Student: The target is the head-tail adaptor protein from Donghicola mangrovi, though the sequence may be only one domain of it. The binder is a small helical protein of 77 residues.
Target: MSPRLTHEVTLEARSQVPDGAGGFQSGWTALGQLWAEMRAGSGRSASGPAGEVSLSRFQFVVRAAPVGDVQRPVAGQRFTMDGRVWDIEAVTELGTDGRYLTCHATEEVGP
Starting binder: SREEVKEYIKEEYDSPHDAIVFLHMKLRKAKAAGKGSPEIDAILAAARAAIKNPPEDEDELLDLIMKQMEVLEKANQ

In silico complex, binder last:
């Protein structure tokens, strides 16, 4: 199995940043750019804070950075590319050789 | 030699494309570590283009890999 890593995505982690008024707000910190193969999956509807939304499931195959490397994706992080955002829900090894990771992610799309 | 690089790729990587991606990431890391140069900038741009739109010509892929390896070796001297 030989993935074709042709999409450049930015890996981001959730962060707390000062809001300038003595408090904090949620934000995202870029950890780096990765090359990925994007594999579209099934879509589904889900309930969100503002009602029903559509979710598109994607798999992102990336080269496996070592465990502990800042650019090794984990659940709770996200990918961004060209203004699109995918929340990473799970990360699994692709195959048995440890060379690639599959990142299971969802994109929320508007009605 | 070209044949030596072909054999090395078969042993160490899934494919020539995989090798280009890995070496691109190593070169980006070297630049971030302060080992940048116009030569590194040029090979990063060439590799990025080849990763996004992989050429079908294996000789073109091998030439790029050989250049990436050469530039990376110089950066680590």
């Amino acid at each position: 199995m030989s993935p074709r890593l042709t999409h450049e995505v930015t890996l981001e982690a959730r962060s707390q940043v000062p809001d300038g008024a003595g408090g904090f707000q949620s934000g995202w910190t870029a950890l780096g750019q990765l090359w990925a193969e994007m594999r579209a999956g099934s879509g589904r509807s889900a309930s969100g804070p503002a009602g029903e939304v559509s979710l598109s499931r994607f798999q992102f195959v990336v080269r496996a950075a070592p465990v502990g490397d800042v650019q090794r994706p984990v659940a709770g992080q996200r990918f961004t590319m060209d203004g699109r955002v995918w929340d990473i829900e799970a990360v699994t090894e692709l195959g048995t050789d440890g060379r690639y990771l599959t990142c299971h992610a969802t994109e929320e799309v508007g009605p | 030699s070209r044949e030596e690089v072909k054999e090395y790729i078969k042993e160490e990587y899934d494919s020539p494309h995989d090798a280009i991606v890995f070496l691109h990431m190593k070169l980006r890391k070297a630049k971030a570590a302060g080992k940048g140069s116009p030569e590194i900038d040029a090979i990063l741009a060439a590799a990025r283009a080849a990763i996004k739109n992989p050429p079908e010509d294996e000789d073109e892929l091998l030439d790029l890999i050989m250049k990436q390896m050469e530039v990376l070796e110089k950066a680590n001297q």
What does the site look like, and how solid is the evidence?

Tutor: The site is a mix of strand and loop. The strands offer T6, E8, Q33, L34, W35, R63 and Y100; the loops add S2, P3, R4, L5, Q71, D97 and R99. So a binder meets an exposed tryptophan, several arginines and a couple of acids. As for evidence, every structure and every binding effect we discuss is computed, and none has been measured.

Student: And how does the starting binder sit there?

Tutor: Its helix 2 does much of the work. The binder's H17 hydrogen-bonds to the backbone of the target's L5, D18 pairs with R63 and R99, V21 rests on L5 and W35, and R28 forms a salt bridge with E8. Helix 3 brings R48, I51 and K52 to W35. In the loops, D14 meets R99 and Y100, and P54 meets R4 and T6. This is our first template.

Student: Start with E12I, then. What is E12 doing in helix 1?

Tutor: Its backbone hydrogen-bonds to the target's R99; no side-chain contact stands out. The mutant is predicted to be neutral, so the template stays as it is. I12 keeps that same backbone bond, and the backbone of the binder's D14 picks up one to S2. Presumably little changes because the swap alters only the side chain, while the contact belongs to the backbone.

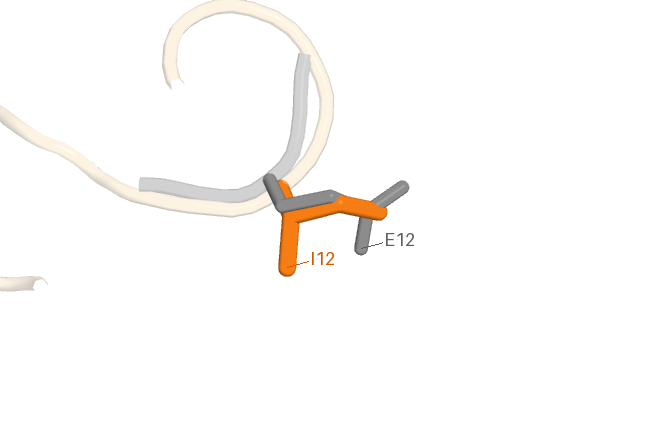
Close-up of E12I, with the old side chain in gray and the new one in orange; no target residue, which would be blue, is close enough to be drawn. Here and below, any dashes link polar atoms that lie close in one sampled model; some don't hold up in repeat predictions, and the text doesn't count them.

Student: Next is R48V, in helix 3. What does the arginine hold?

Tutor: R48 forms a salt bridge with the target's E8 and also lies against W35. The swap is predicted to bind worse, and the template keeps its arginine. V48 still touches W35, but the link to E8 is gone. D14 gains a backbone hydrogen bond to S2, which evidently doesn't make up for it. The likely reason is charge: valine has none to offer the acidic E8.

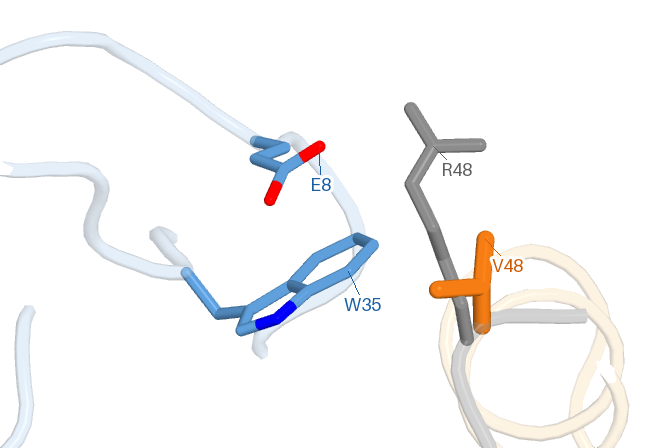
Close-up of R48V, with the target's E8 and W35.

Student: What about F22D, in helix 2? That puts an acid where there was a large aromatic ring.

Tutor: F22 lies against the target's R63 in the template. The mutant is predicted to boost binding by a large margin, so F22D is carried forward into a new template. D22 stays in contact with R63 and now forms a salt bridge with it. Nearby, V21 reaches R63 too, and the backbone of D14 bonds to S2. Opposite charges probably explain much of the gain, since phenylalanine can touch an arginine but cannot neutralize it.

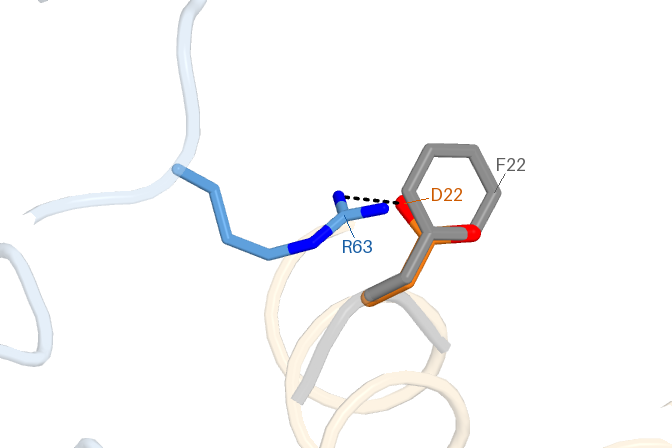
Close-up of F22D, with the target's R63.

Student: Working from that template, I51K swaps a greasy residue of helix 3 for a charged one. What does I51 touch?

Tutor: It rests on the target's W35. The mutant is predicted to be strongly deleterious, and isoleucine stays. The model gives no trustworthy placement for this variant, so its new contacts can't be read. A fair inference is that a charged lysine is a poor substitute for a hydrophobic side chain at this spot on the tryptophan.

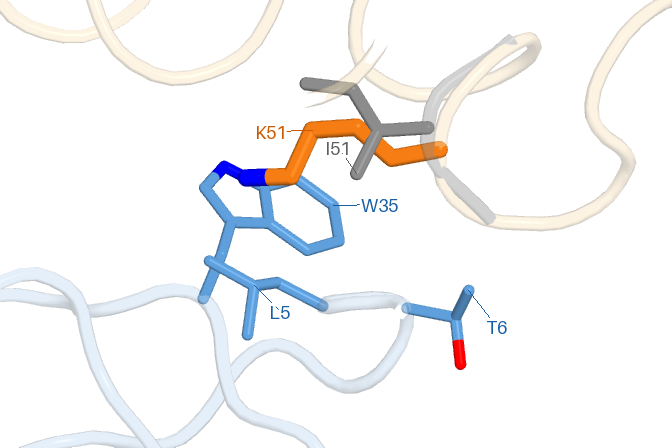
Close-up of I51K, the variant laid onto the earlier design's pose, with the target's L5, T6 and W35.

Student: S15N is a milder change, polar for polar, in the loop before helix 2. Does S15 do much?

Tutor: Not directly; it only grazes the target's S2. Still, the swap is expected to reduce affinity, and the template is unchanged. N15 grazes S2 just as serine did, but the neighbors lose ground: D14 gives up its backbone bond to S2 and its contact with R99, and H17 comes away from R4. Perhaps the larger asparagine disturbs this stretch of the binder.

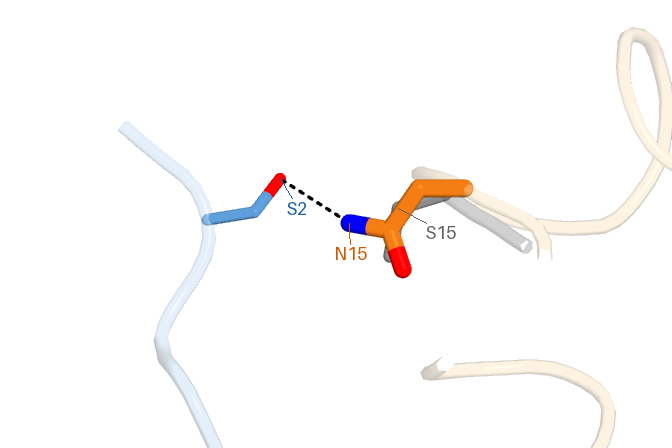
Close-up of S15N, with the target's S2.

Student: Back to position 48 with R48Y. Could an aromatic ring suit W35?

Tutor: That is a reasonable guess, with the arginine's salt bridge to E8 again at stake. The mutant is predicted to be badly damaging, so R48 remains. Y48 does keep the contact with W35, but the salt bridge disappears, and R28 loses its hydrogen bond to the backbone of Q33. Valine and tyrosine share one shortcoming: neither carries the positive charge that can answer E8.

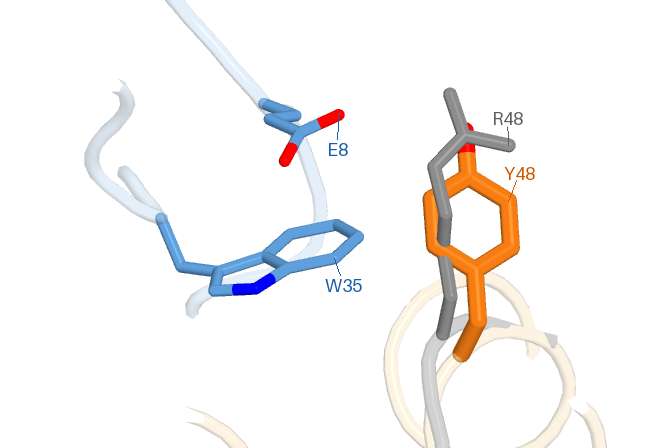
Close-up of R48Y, with the target's E8 and W35.

Student: V21M keeps helix 2 hydrophobic. What surrounds V21?

Tutor: In the current template it touches three target residues: L5, W35 and R63. The swap is predicted to bind much worse, and valine stays. Here too the variant's pose is unreliable, so there are no new contacts to describe. Since both residues are hydrophobic, size is the likelier problem: methionine is longer and may not fit where valine does.

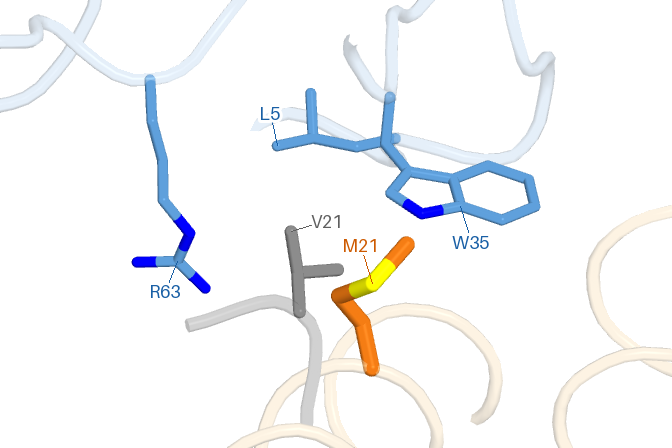
Close-up of V21M, with the target's L5, W35 and R63.

Student: The next mutant makes two swaps at once, H24F/L61I. Where do they sit?

Tutor: H24 is in helix 2, against the target's W35. L61 is in helix 4 and has no steady contact with the target. Together the swaps are predicted to be advantageous, a plain improvement, and both go into the new template. F24 still lies on W35, and I61 remains without a steady contact. A hydrophobic aromatic ring is a natural partner for tryptophan, so F24 may well help, but the two were never tried apart and the credit can't be divided.

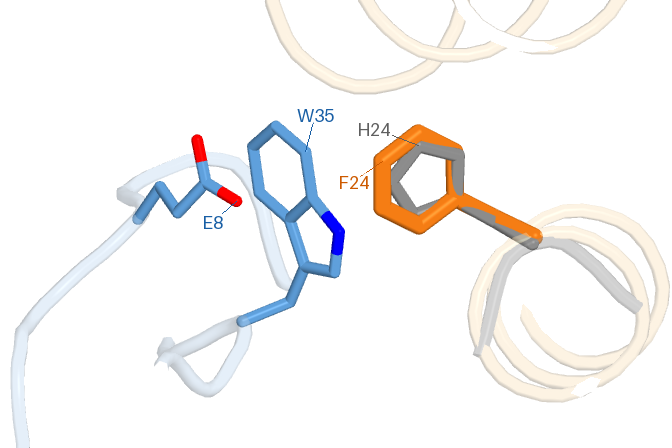
Close-up of H24F, from the H24F/L61I mutant, with the target's E8 and W35.

Student: Now D18R, which reverses a charge in helix 2. What is D18 paired with?

Tutor: With the target's R63, through a salt bridge. The mutant is predicted to diminish binding severely, so D18 is kept. The model can't place this variant with confidence, which leaves its contacts unknown. The charges suggest a reason, though: an arginine here would face the target's arginine and repel it where the aspartate attracts.

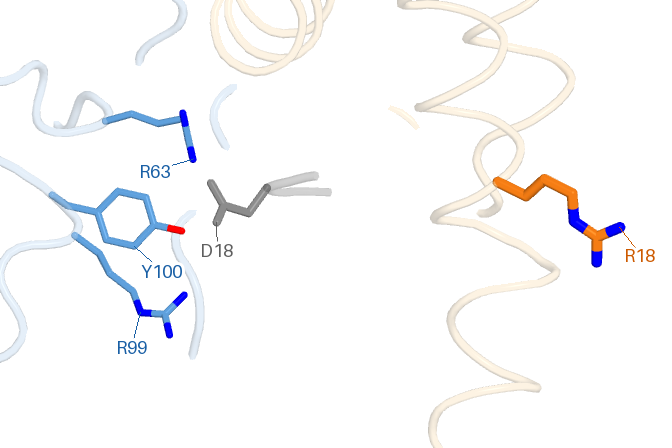
Close-up of D18R, the variant laid onto the earlier design's pose, with the target's R63, R99 and Y100.

Student: S15T returns to the loop. Is threonine close enough to serine to pass?

Tutor: It keeps the hydroxyl and adds a little bulk, at a residue that only brushes S2. Even so, the swap is predicted to be highly deleterious, and the template keeps S15. With no dependable pose, the contacts don't explain so large a drop. Threonine and asparagine are both bigger than serine, so limited room is one possibility.

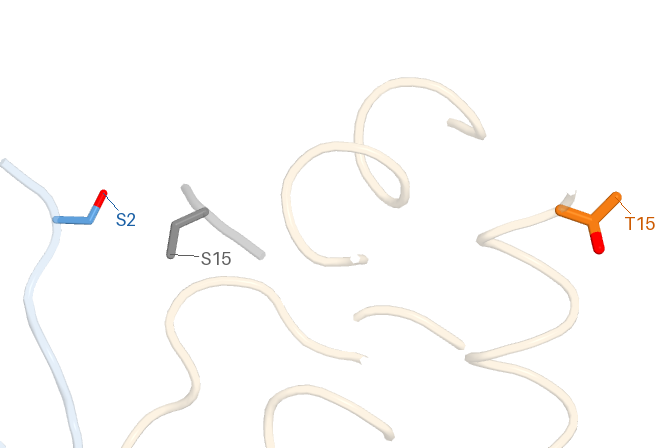
Close-up of S15T, the variant laid onto the earlier design's pose, with the target's S2.

Student: D22M goes back to a hydrophobic residue at position 22. What would be given up?

Tutor: The salt bridge between D22 and the target's R63, along with the general contact there. The mutant is predicted to bind worse, and the aspartate stays. M22 still touches R63 but can't pair with its charge. Around it, V21 loses R63, and D14 trades its backbone bond to S2 for a salt bridge with R99, while no longer sitting near the like-charged D97. The result fits the earlier swap at this position: contact without a negative charge seems to be worth less beside R63.

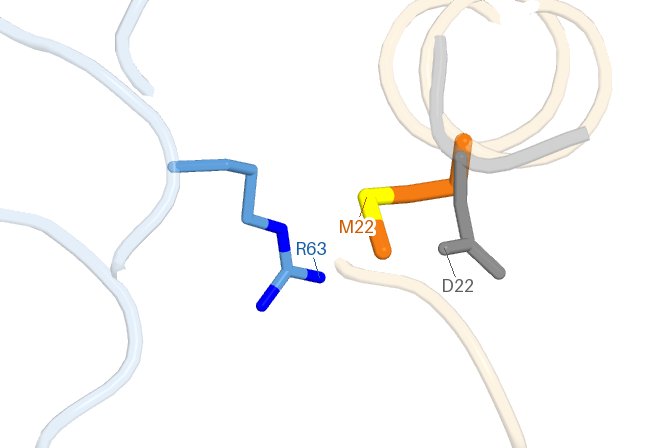
Close-up of D22M, with the target's R63.

Student: E12G revisits helix 1. Position 12 accepted isoleucine, so does glycine pass as well?

Tutor: In this template E12 has only a light touch on R99. Yet the mutant is expected to reduce affinity, and E12 stays. G12 touches R99 just as lightly, so the answer isn't in its own contacts. Nearby, D14 gains a salt bridge with R99 but loses its hydrogen bonds to S2, and H17 leaves R4. Glycine has no side chain at all, and that loss may unsettle the neighboring residues.

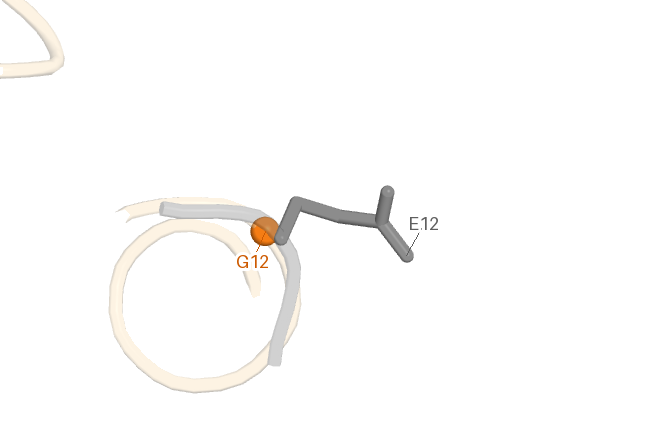
Close-up of E12G; no target residue is close enough to be drawn.

Student: P54D puts a charge into the loop after helix 3. What does the proline do?

Tutor: It touches the target's R4 and T6. The swap is predicted to enhance affinity, again a plain gain, so P54D joins the template. D54 keeps the contact with T6 and forms a salt bridge with R4. The inference is simple: a negative side chain can pair with that arginine, and proline can't.

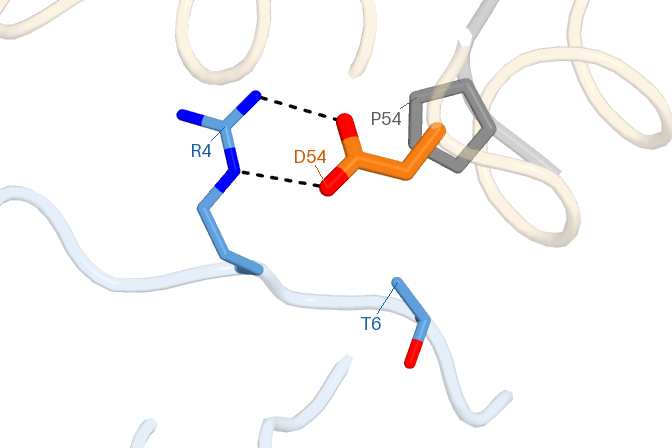
Close-up of P54D, with the target's R4 and T6.

Student: E12Q removes only the charge from position 12. Does that matter?

Tutor: E12 is still just skimming R99. The mutant is predicted to be tolerated, with no real change either way, and the template stands. Q12 skims R99 in the same manner. With so little contact, the glutamate's charge probably contributes little, which agrees with the result for isoleucine.

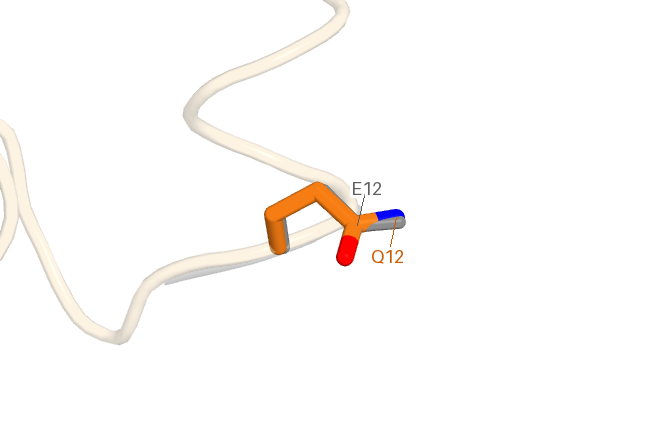
Close-up of E12Q; no target residue is close enough to be drawn.

Student: H17Y is next, at the start of helix 2. What would tyrosine have to replace?

Tutor: H17 touches the target's R4 and L5 and hydrogen-bonds to the backbone of L5. The swap is predicted to be severely damaging, so histidine stays. Oddly, Y17 retains all of those contacts, while D18 gains a hydrogen bond to Y100 and D54 touches R4. The contacts don't account for the drop; tyrosine's larger size is only a possible cause.

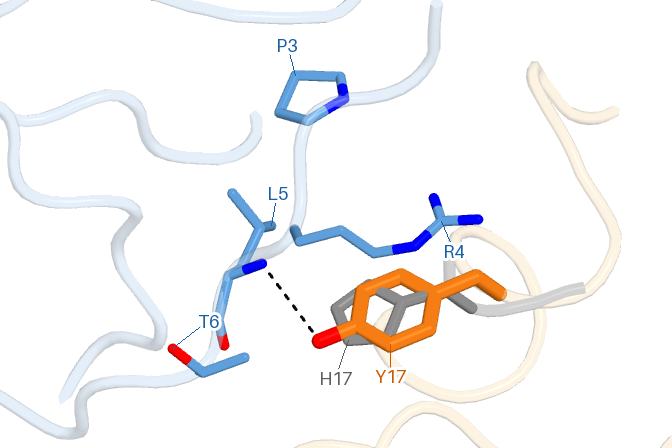
Close-up of H17Y, with the target's P3, R4, L5 and T6.

Student: And Y13Q, in the loop beside D14?

Tutor: Y13 makes slight contact with the target's R63 and R99. The mutant is predicted to bind worse, and the template keeps its tyrosine. Q13 makes the same slight contacts, and D18 even gains a hydrogen bond to Y100, so the listed contacts leave the result unexplained. Losing the aromatic ring may matter, but that is a guess.

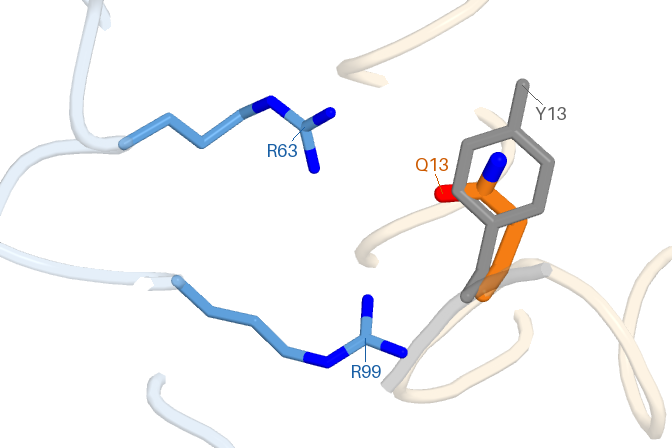
Close-up of Y13Q, with the target's R63 and R99.

Student: So which design comes out best overall?

Tutor: The template carrying F22D, H24F/L61I and P54D. It is predicted to bind far better than the starting binder, and its modelled interface is a confident one.
Final binder: SREEVKEYIKEEYDSPHDAIVDLFMKLRKAKAAGKGSPEIDAILAAARAAIKNDPEDEDEILDLIMKQMEVLEKANQ

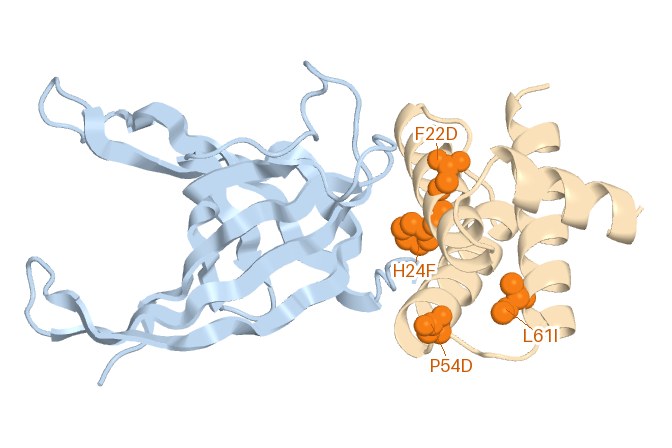
The whole final complex, with the target in pale blue, the binder in pale orange, and the side chains that differ from the start shown as orange spheres.

Student: What does this target want from a binder, then?

Tutor: The predictions favor matching its charges. Acids suit the arginines: D18 and D22 at R63, and D54 at R4. A positive residue suits E8, where R48 outranks both valine and tyrosine; R28 pairs with E8 too, but was never varied. Around W35 they favor hydrophobic side chains of the right size: V21 rather than methionine, I51 rather than lysine, and probably F24, with the caveat that it arrived together with L61I.

Student: And what should a designer avoid?

Tutor: The predictions speak against reversing the charge at position 18, dropping the charge at 22 or 48, and placing a lysine at 51. They also favor leaving S15, H17 and Y13 alone, even though the contacts don't fully say why. Position 12 looks more forgiving, accepting isoleucine or glutamine but not glycine. A residue with hardly any contact of its own can still matter, as S15 shows.